# Editing a nanobody against ribosomal protein bS20

The target is bS20, a protein of the bacterial small ribosomal subunit: MANHRSAEKRHRQNLKRRARNRSARAEIRTTIKATLQSIKEGNGEKAAEKAQQATRLLDKGVSHGLVHRNAARRRISRLHRRLAQQAKE

The starting nanobody is: QVQLQESGGGLEQPGGSLRLSCATSGVKLYLFAIGWYRQAPGKQRELVATFEGYKTIKYADFVEGRFTISRDNAKNTVYLQMNGLRPEDTAVYYCHARRLFPIPGEPEDYWGQGTQVTVSS

Co-folded model of the target and the binder:
């Protein structure tokens, strides 16, 4: 009897965690997309603001175990390079 | 290639004004934290005023509202308007730029050659 109640509580906690993690990952993707859109529009100032936000979200995602460290570093590096490339155009 | 060129220094009387300019090349200002440091003879280089991000500005306490940092994105130039000059403001003023978005293999910090500001006593 106690094992079934513990399993039910653990299952509910897992579902809640998955929802939070999905929302956090969606925010990362949305912010990166907004950054790239601002770059395409030639709005370097807005792109820089969004890129800082994306970098903070990716770093936070790594510390919370939502994003692999190497994947986050690659995404951040690629975003910074696109900012630099667009600024030279 | 990032380059910083200061100008606008000179000799002034106490209470006078100067405007320093930092012309940048090879960069867009929104990618850098750009500002001003100064170094008096025999002292360590110290922050005067800087953009910490694109919009955020920080001033050293000794500025006491006398200096204003600004920028002109079209000219890729950052300015330091210096009012109410005092003899203790005498120093070489350096433009400094730090990448807000580091790129592996490139320097993160850049310095100009400096411009002398002298305030007579």
């Amino acid at each position: 009897m106690a094992n079934h109640r513990s399993a039910e509580k653990r299952h509910r906690q897992n579902l809640k965690r998955r929802a939070r993690n999905r929302s956090a990952r969606a925010e990362i993707r949305t912010t990166i997309k907004a950054t790239l859109q601002s770059i395409k529009e030639g709005n370097g100032e807005k792109a820089a603001e969004k890129a800082q936000q994306a970098t903070r979200l990716l770093d936070k995602g790594v510390s919370h175990g939502l994003v692999h460290r190497n994947a986050a570093r690659r995404r951040i590096s690629r975003l910074h390079r696109r900012l630099a490339q667009q600024a030279k155009e | 290639q990032v380059q910083l060129q200061e100008s606008g220094g000179g000799l002034e009387q106490p209470g006078g004004s100067l405007r320093l300019s930092c012309a940048t090349s090879g960069v867009k200002l929104y990618l850098f934290a750009i500002g001003w440091y100064r170094q008096a003879p025999g002292k360590q280089r110290e922050l005067v005023a800087t953009f910490e991000g694109y919009k955020t500005i920080k001033y050293a306490d000794f500025v006491e509202g006398r200096f204003t940092i600004s920028r002109d994105n079209a000219k890729n130039t950052v300015y330091l308007q210096m009012n109410g000059l005092r003899p203790e403001d005498t120093a070489v003023y350096y433009c400094h730029a730090r990448r807000l978005f580091p790129i592996p293999g490139e320097p993160e910090d850049y310095w100009g050659q400096g411009t002398q500001v002298t305030v007579s006593s």

The site is a helical surface of the target, including Gly44 to Gln52 on one side and Arg73 to Ala87 on the other. Small residues such as Ala48, Ala51 and Ala84 sit among larger ones such as Glu45, His80, Arg81 and Leu83. Numbering runs sequentially along each chain and follows no antibody scheme.

Each candidate is made from the best design so far, called the template, and compared with it. Every structure and outcome here is a model's prediction, untested at the bench.

1. Q: What does Tyr30→Lys do in the nanobody's CDR1 loop? A: Predicted affinity falls sharply. Tyr30 lies against the target's Gly44, Glu45 and Ala48, whereas the lysine candidate has no reliable placement. Glycine and alanine leave the helix surface exposed, which probably suits a flat ring better than a flexible, charged chain, even with an acidic residue nearby.

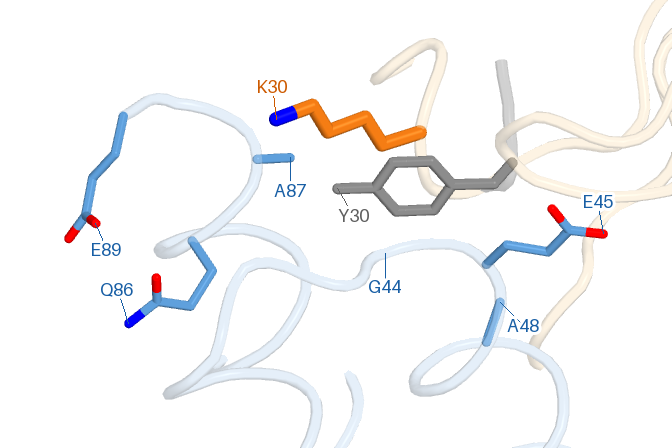
Tyr30→Lys near target Gly44, Glu45 and Ala48, with the old side chain in gray, the new one in orange and target residues in blue. Here and below, any dashes link polar atoms that lie close in one sampled model; a bond that most other predictions lack is treated as absent in the text.

2. Q: How does Pro102→His fare in CDR3? A: Predicted affinity is essentially unchanged, and the template stays. Proline and histidine both form a backbone hydrogen bond with the target's His80. A contact made through the main chain can survive a side-chain swap, which may explain the tolerance.

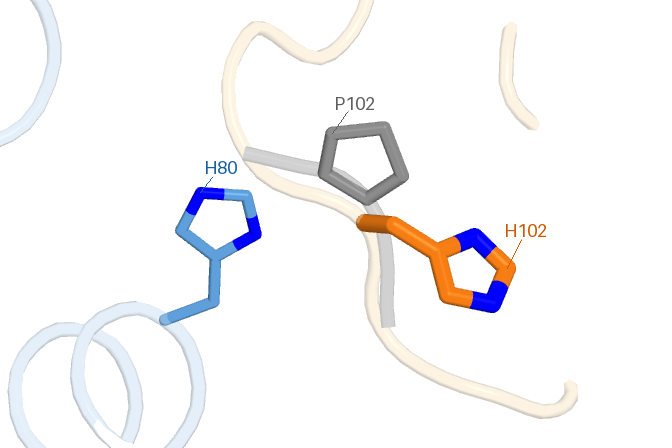
Pro102→His beside target His80.

3. Q: What about Lys28→Ile in CDR1? A: It is predicted to diminish binding greatly. Lys28 rests on the target's Ala87, and with isoleucine the model cannot settle on a complex. Lysine's long carbon chain can pack while its charged tip stays in water, something a short, branched residue may be unable to copy.

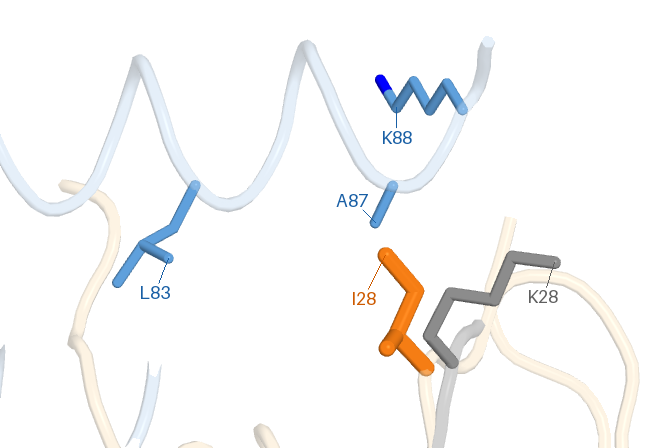
Lys28→Ile overlaid on the template's pose, near target Leu83, Ala87 and Lys88.

4. Q: What follows from Phe101→Thr in CDR3? A: A steep fall in predicted affinity. Phe101 bridges both sides of the site, touching the target's Ala48, Ala51, Gln52, His80 and Leu83. The threonine candidate finds no convincing position, plausibly because a small polar side chain leaves this largely nonpolar hollow unfilled.

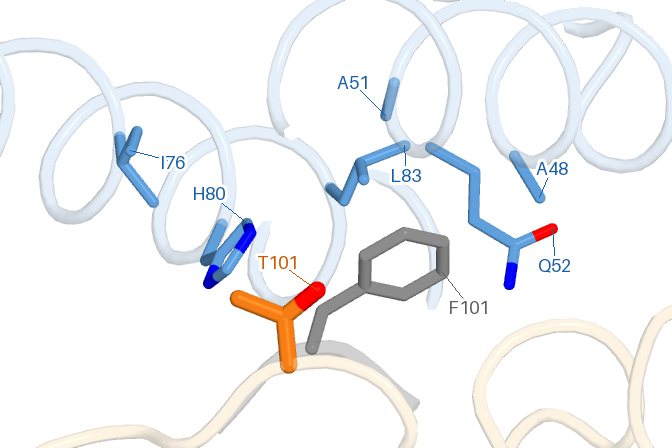
Phe101→Thr overlaid on the template's pose, among target Ala48, Ala51, Gln52, His80 and Leu83.

5. Q: And Phe101→Ile? A: Predicted affinity again falls a long way. No dependable arrangement replaces the ring's packing between the target's Ala51 and Leu83. Isoleucine is hydrophobic but shorter and branched near the backbone, so greasiness alone appears insufficient.

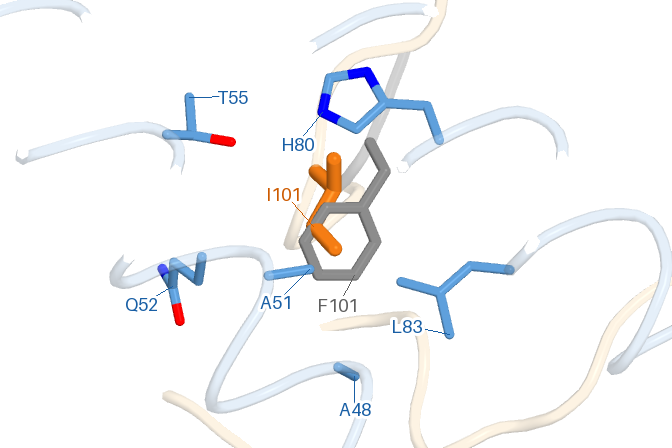
Phe101→Ile among target Ala48, Ala51, Gln52, His80 and Leu83.

6. Q: How do Lys55→Phe, Phe101→Tyr and Pro107→Ser perform together? A: They are predicted to diminish binding severely, and the complex becomes uncertain. In the template, CDR2's Lys55 forms a salt bridge with the target's Glu49, which phenylalanine cannot make. Phe101 fills the hollow, while CDR3's Pro107 has no lasting target contact. The loss cannot be assigned to any one edit.

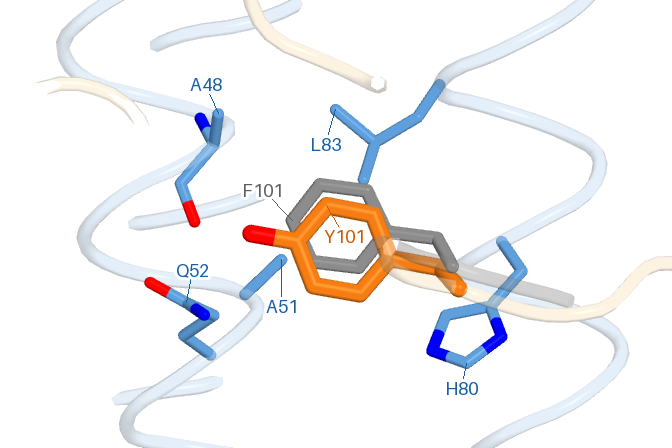
The Phe101→Tyr edit overlaid on the template's pose, near target Ala48, Gln52, His80 and Leu83.

7. Q: What happens with Lys28→Tyr? A: Predicted affinity drops heavily. Lysine's contact with the target's Ala87 gives way to an unresolved binding mode. Since a ring and a branched chain both do poorly, lysine's flexibility or charge may matter, though its modest contact hardly explains so large an effect.

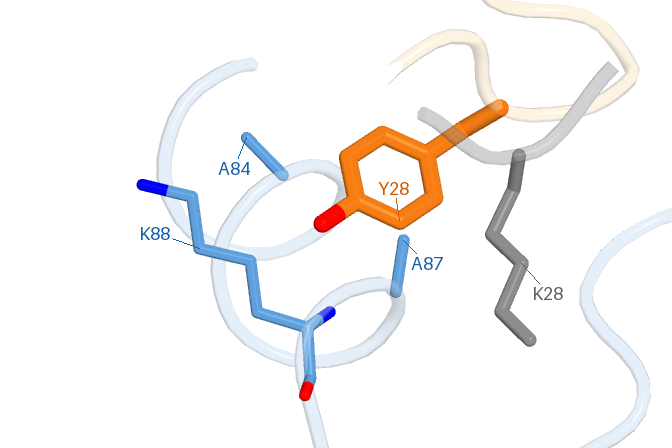
Lys28→Tyr overlaid on the template's pose, near target Ala84, Ala87 and Lys88.

8. Q: Where does Phe101→Leu leave the design? A: Far below the template in predicted affinity, with no trustworthy pose. Leucine is closer to phenylalanine in shape than isoleucine is, but it still lacks the flat face that presumably lets the ring meet the target's Ala48 and His80 at once.

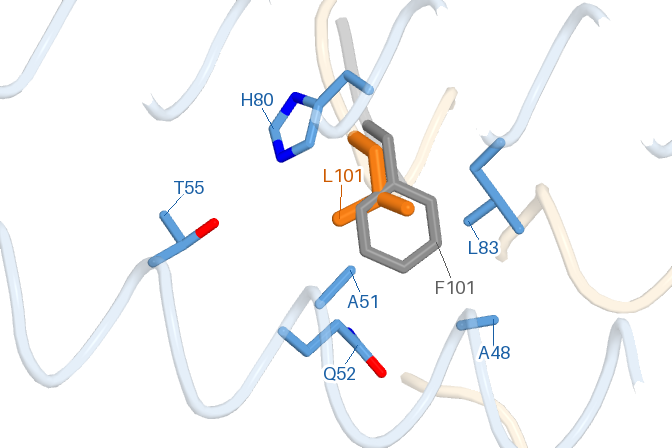
Phe101→Leu among target Ala48, Ala51, Gln52, His80 and Leu83.

9. Q: What is the effect of Tyr30→Gly? A: The edit is predicted to diminish binding drastically, leaving the nanobody's position in doubt. It removes the side chain that covers the target's Gly44, Glu45 and Ala48. Glycine also loosens a backbone, so lost packing and a floppier CDR1 could both contribute.

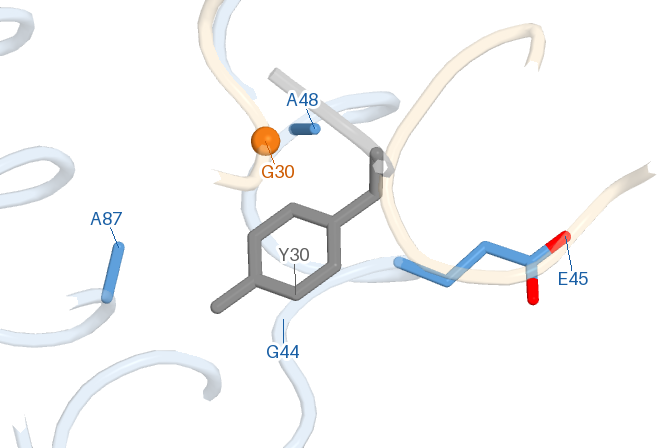
Tyr30→Gly near target Gly44, Glu45 and Ala48.

10. Q: What comes of combining Tyr30→Leu, Tyr54→Glu and Phe101→His? A: Predicted affinity falls sharply, and no credible complex emerges. CDR2's Tyr54 packs against and hydrogen-bonds to the target's Glu45, so a glutamate there could be repelled. The candidate also loses the Tyr30 ring and puts a more polar ring in the hollow. Any of these could be responsible.

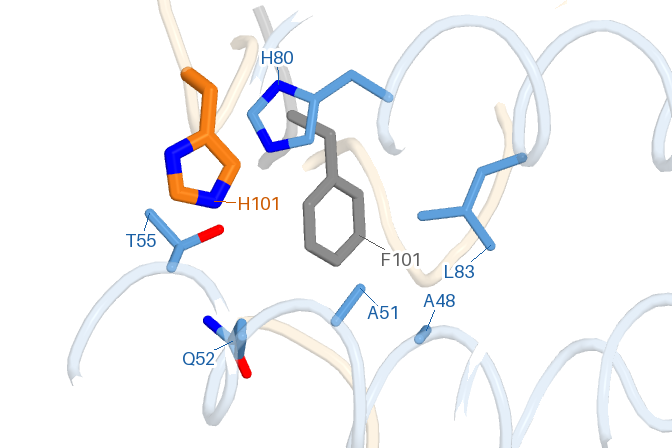
The Phe101→His edit overlaid on the template's pose, near target Ala48, Gln52, His80 and Leu83.

11. Q: What does Ile103→Tyr do in CDR3? A: Predicted affinity rises, and this candidate becomes the template. Ile103 only grazes the target's Ala84, while tyrosine lies against His80, Arg81 and Ala84. The longer side chain seems to reach unused helix surface, and aromatic rings generally pair well with histidine and arginine.

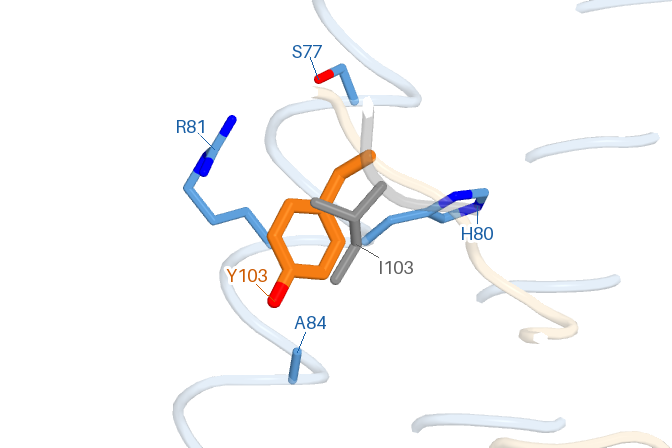
Ile103→Tyr near target Ser77, His80, Arg81 and Ala84.

12. Q: How does Phe101→Tyr fare alone on this template? A: It is predicted to diminish binding greatly. Phenylalanine's fit against the target's Ala51, Leu83 and their neighbours is replaced by an uncertain pose. The only addition is a hydroxyl, suggesting that the hollow lacks either room or a hydrogen-bond partner for it.

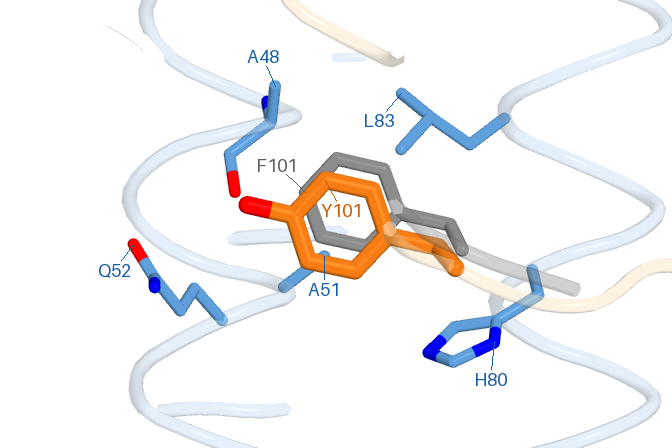
Phe101→Tyr overlaid on the template's pose, among target Ala48, Ala51, Gln52, His80 and Leu83.

13. Q: And Phe101→Trp? A: Predicted affinity plunges, and the model cannot place the nanobody with confidence. Tryptophan's double ring may be too wide for the space between the target's Ala48 and His80. With smaller residues also doing badly, the hollow looks selective for shape.

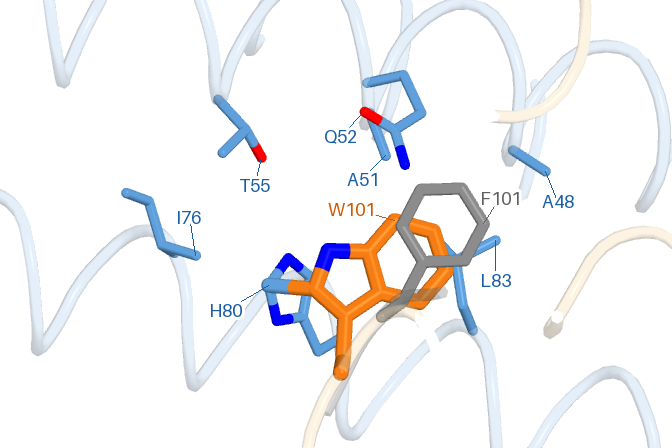
Phe101→Trp among target Ala48, Ala51, Gln52, His80 and Leu83.

14. Q: What about Tyr30→Ser? A: The result is a large fall in predicted affinity, with no well-defined complex. Serine retains a hydroxyl but cannot cover the target's Gly44, Glu45 and Ala48 as tyrosine does. Alongside lysine and glycine, it points to the ring as a likely requirement.

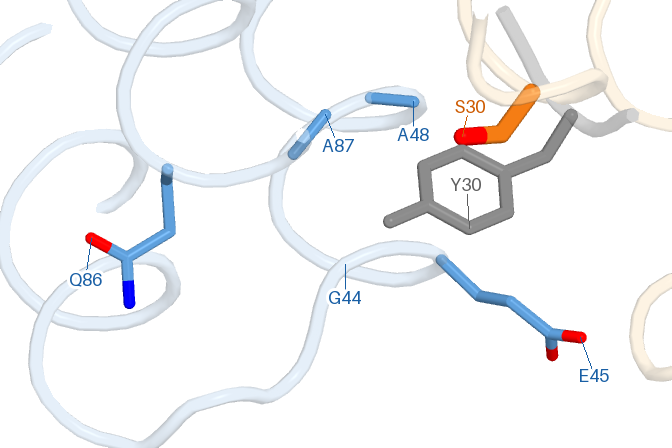
Tyr30→Ser near target Gly44, Glu45 and Ala48.

15. Q: How do Tyr54→Asn, Tyr103→Leu and Pro104→Tyr perform together? A: They are predicted to boost binding, and all three enter the template. Asn54 merely brushes the target's Glu45 and Glu49, giving up tyrosine's hydrogen bond to Glu45. Leu103 keeps the packing on His80, Arg81 and Ala84. In CDR3, Pro104's backbone hydrogen bond to Arg81 disappears, and Tyr104 makes no consistent contact. The nanobody's Tyr30 also loses touch with Ala48. These contacts do not explain the gain, and no single edit can take the credit.

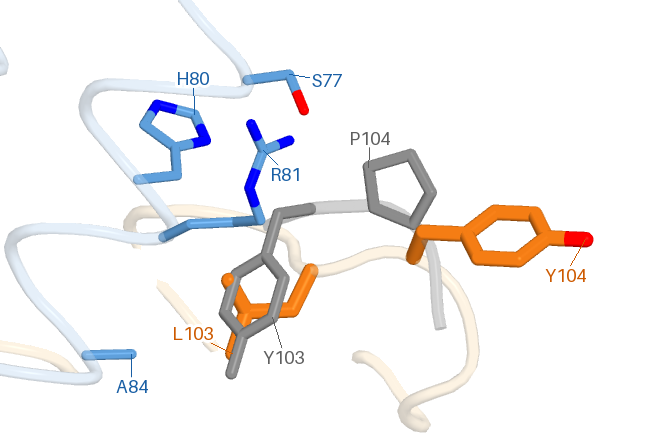
Tyr103→Leu and Pro104→Tyr near target Ser77, His80, Arg81 and Ala84.

16. Q: What happens when Leu103→Tyr reverses one of those edits? A: Predicted affinity rises, giving a new template. Tyr103 keeps leucine's contacts with the target's His80, Arg81 and Ala84 and extends to Ser77. Elsewhere, Asn54 gains a hydrogen bond to Glu45, and Tyr104 now packs on Ser77 and forms a backbone hydrogen bond with it. The ring may seat the loop better. This result also suggests that the previous gain came from Asn54, Tyr104 or both.

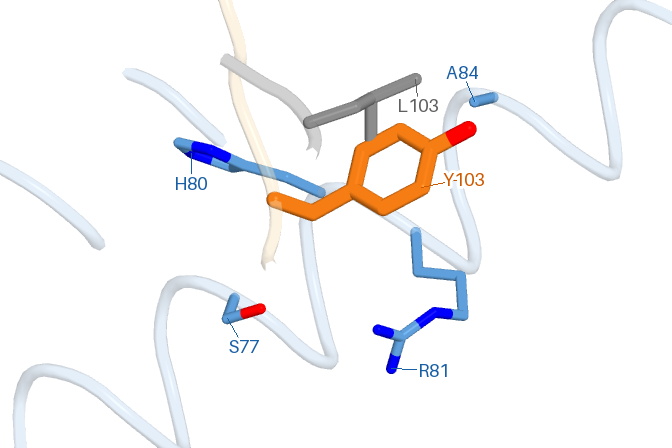
Leu103→Tyr near target Ser77, His80, Arg81 and Ala84.

17. Q: What follows from Tyr30→Phe, Phe101→Trp and Tyr103→Trp? A: Predicted affinity falls steeply, and the pose is unreliable. All three positions stay aromatic, but the edits alter the packing on the target's Gly44 and Glu45, in the hollow, and from Ser77 to Ala84. Trp101 does badly alone on an earlier template and could account for the loss, so the other edits cannot be judged.

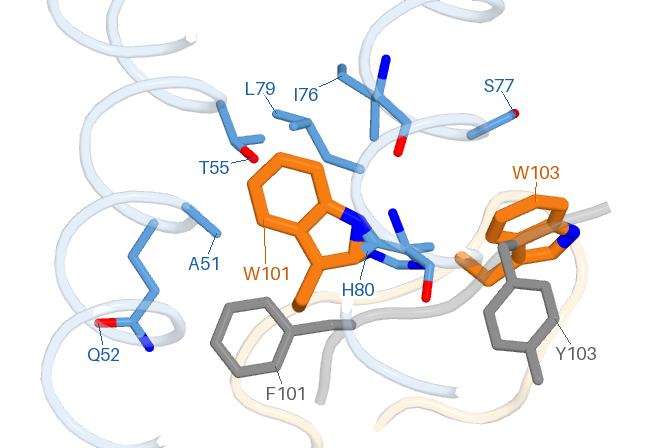
Phe101→Trp and Tyr103→Trp near target Ala51, Gln52, Ser77 and His80.

18. Q: How about Leu31→Ile, Phe101→Glu and Tyr103→Trp? A: The combination is predicted to diminish binding severely, with no convincing complex. In the template, CDR1's Leu31 packs on the target's Leu83, Phe101 sits in the hollow, and Tyr103 lies along the helix at Arg81. Burying glutamate's charge is a likely cost, though the edits' separate effects are unknown.

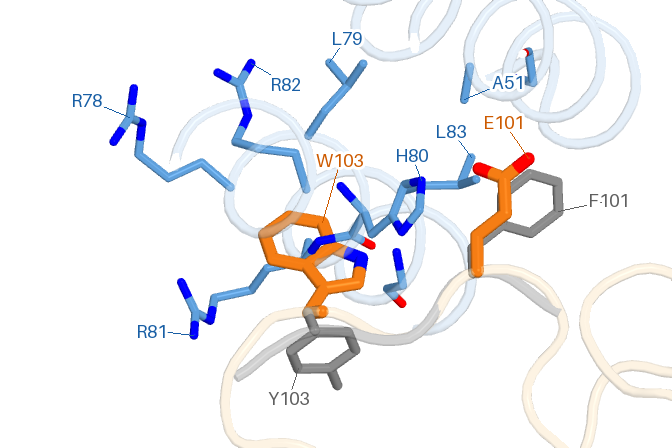
Phe101→Glu and Tyr103→Trp overlaid on the template's pose, near target Ala51, Gln52, His80, Arg81 and Leu83.

19. Q: What does Phe101→Trp do alone on the current template? A: Predicted affinity again drops sharply. Phenylalanine's packing from the target's Ala48 across to Leu83 yields to an uncertain placement. The edits at nanobody positions 54 and 104 apparently do nothing to make the larger ring fit.

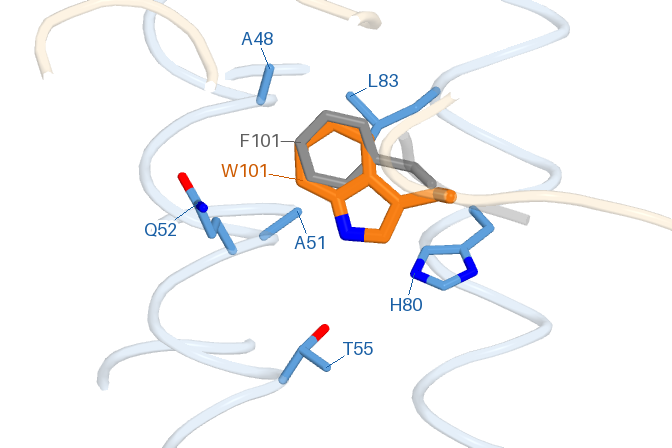
Phe101→Trp among target Ala48, Ala51, Gln52, His80 and Leu83.

The best design overall is candidate 16, which carries Tyr54→Asn, Ile103→Tyr and Pro104→Tyr. Its predicted affinity is far above the starting nanobody's, although the modelled interface is only moderately certain.

Its sequence is: QVQLQESGGGLEQPGGSLRLSCATSGVKLYLFAIGWYRQAPGKQRELVATFEGNKTIKYADFVEGRFTISRDNAKNTVYLQMNGLRPEDTAVYYCHARRLFPYYGEPEDYWGQGTQVTVSS

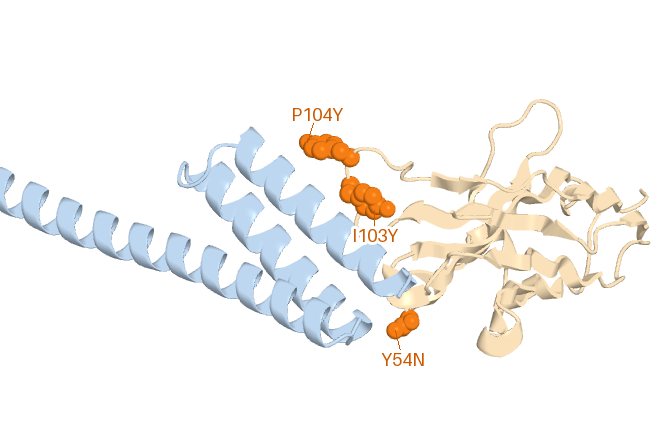
The final complex, with the target in pale blue, the nanobody in pale orange and side chains that differ from the start as orange spheres.

So what does this target want from a binder? Above all, the predictions favor phenylalanine at nanobody position 101, in the hollow formed by the target's Ala48, Ala51, Gln52, His80 and Leu83. In CDR1, they favor Tyr30 over the target's Gly44 and Glu45, and the long, flexible Lys28 at Ala87. The nanobody's Leu31 also packs on Leu83, but is never edited alone.

Along the target helix from Ser77 to Ala84, the predictions prefer tyrosine at nanobody position 103 to isoleucine or leucine. Position 102 keeps its backbone hydrogen bond to His80 with either proline or histidine. Asn54 and Tyr104 are favored as a pair, with their separate contributions unresolved. In the final model, Asn54 hydrogen-bonds to the target's Glu45, while Tyr104 packs on Arg73 and Ser77 and makes backbone hydrogen bonds with Ser77 and Arg81.

The predictions argue against smaller, larger or more polar replacements for Phe101, against lysine, glycine or serine at position 30, and against isoleucine or tyrosine at position 28.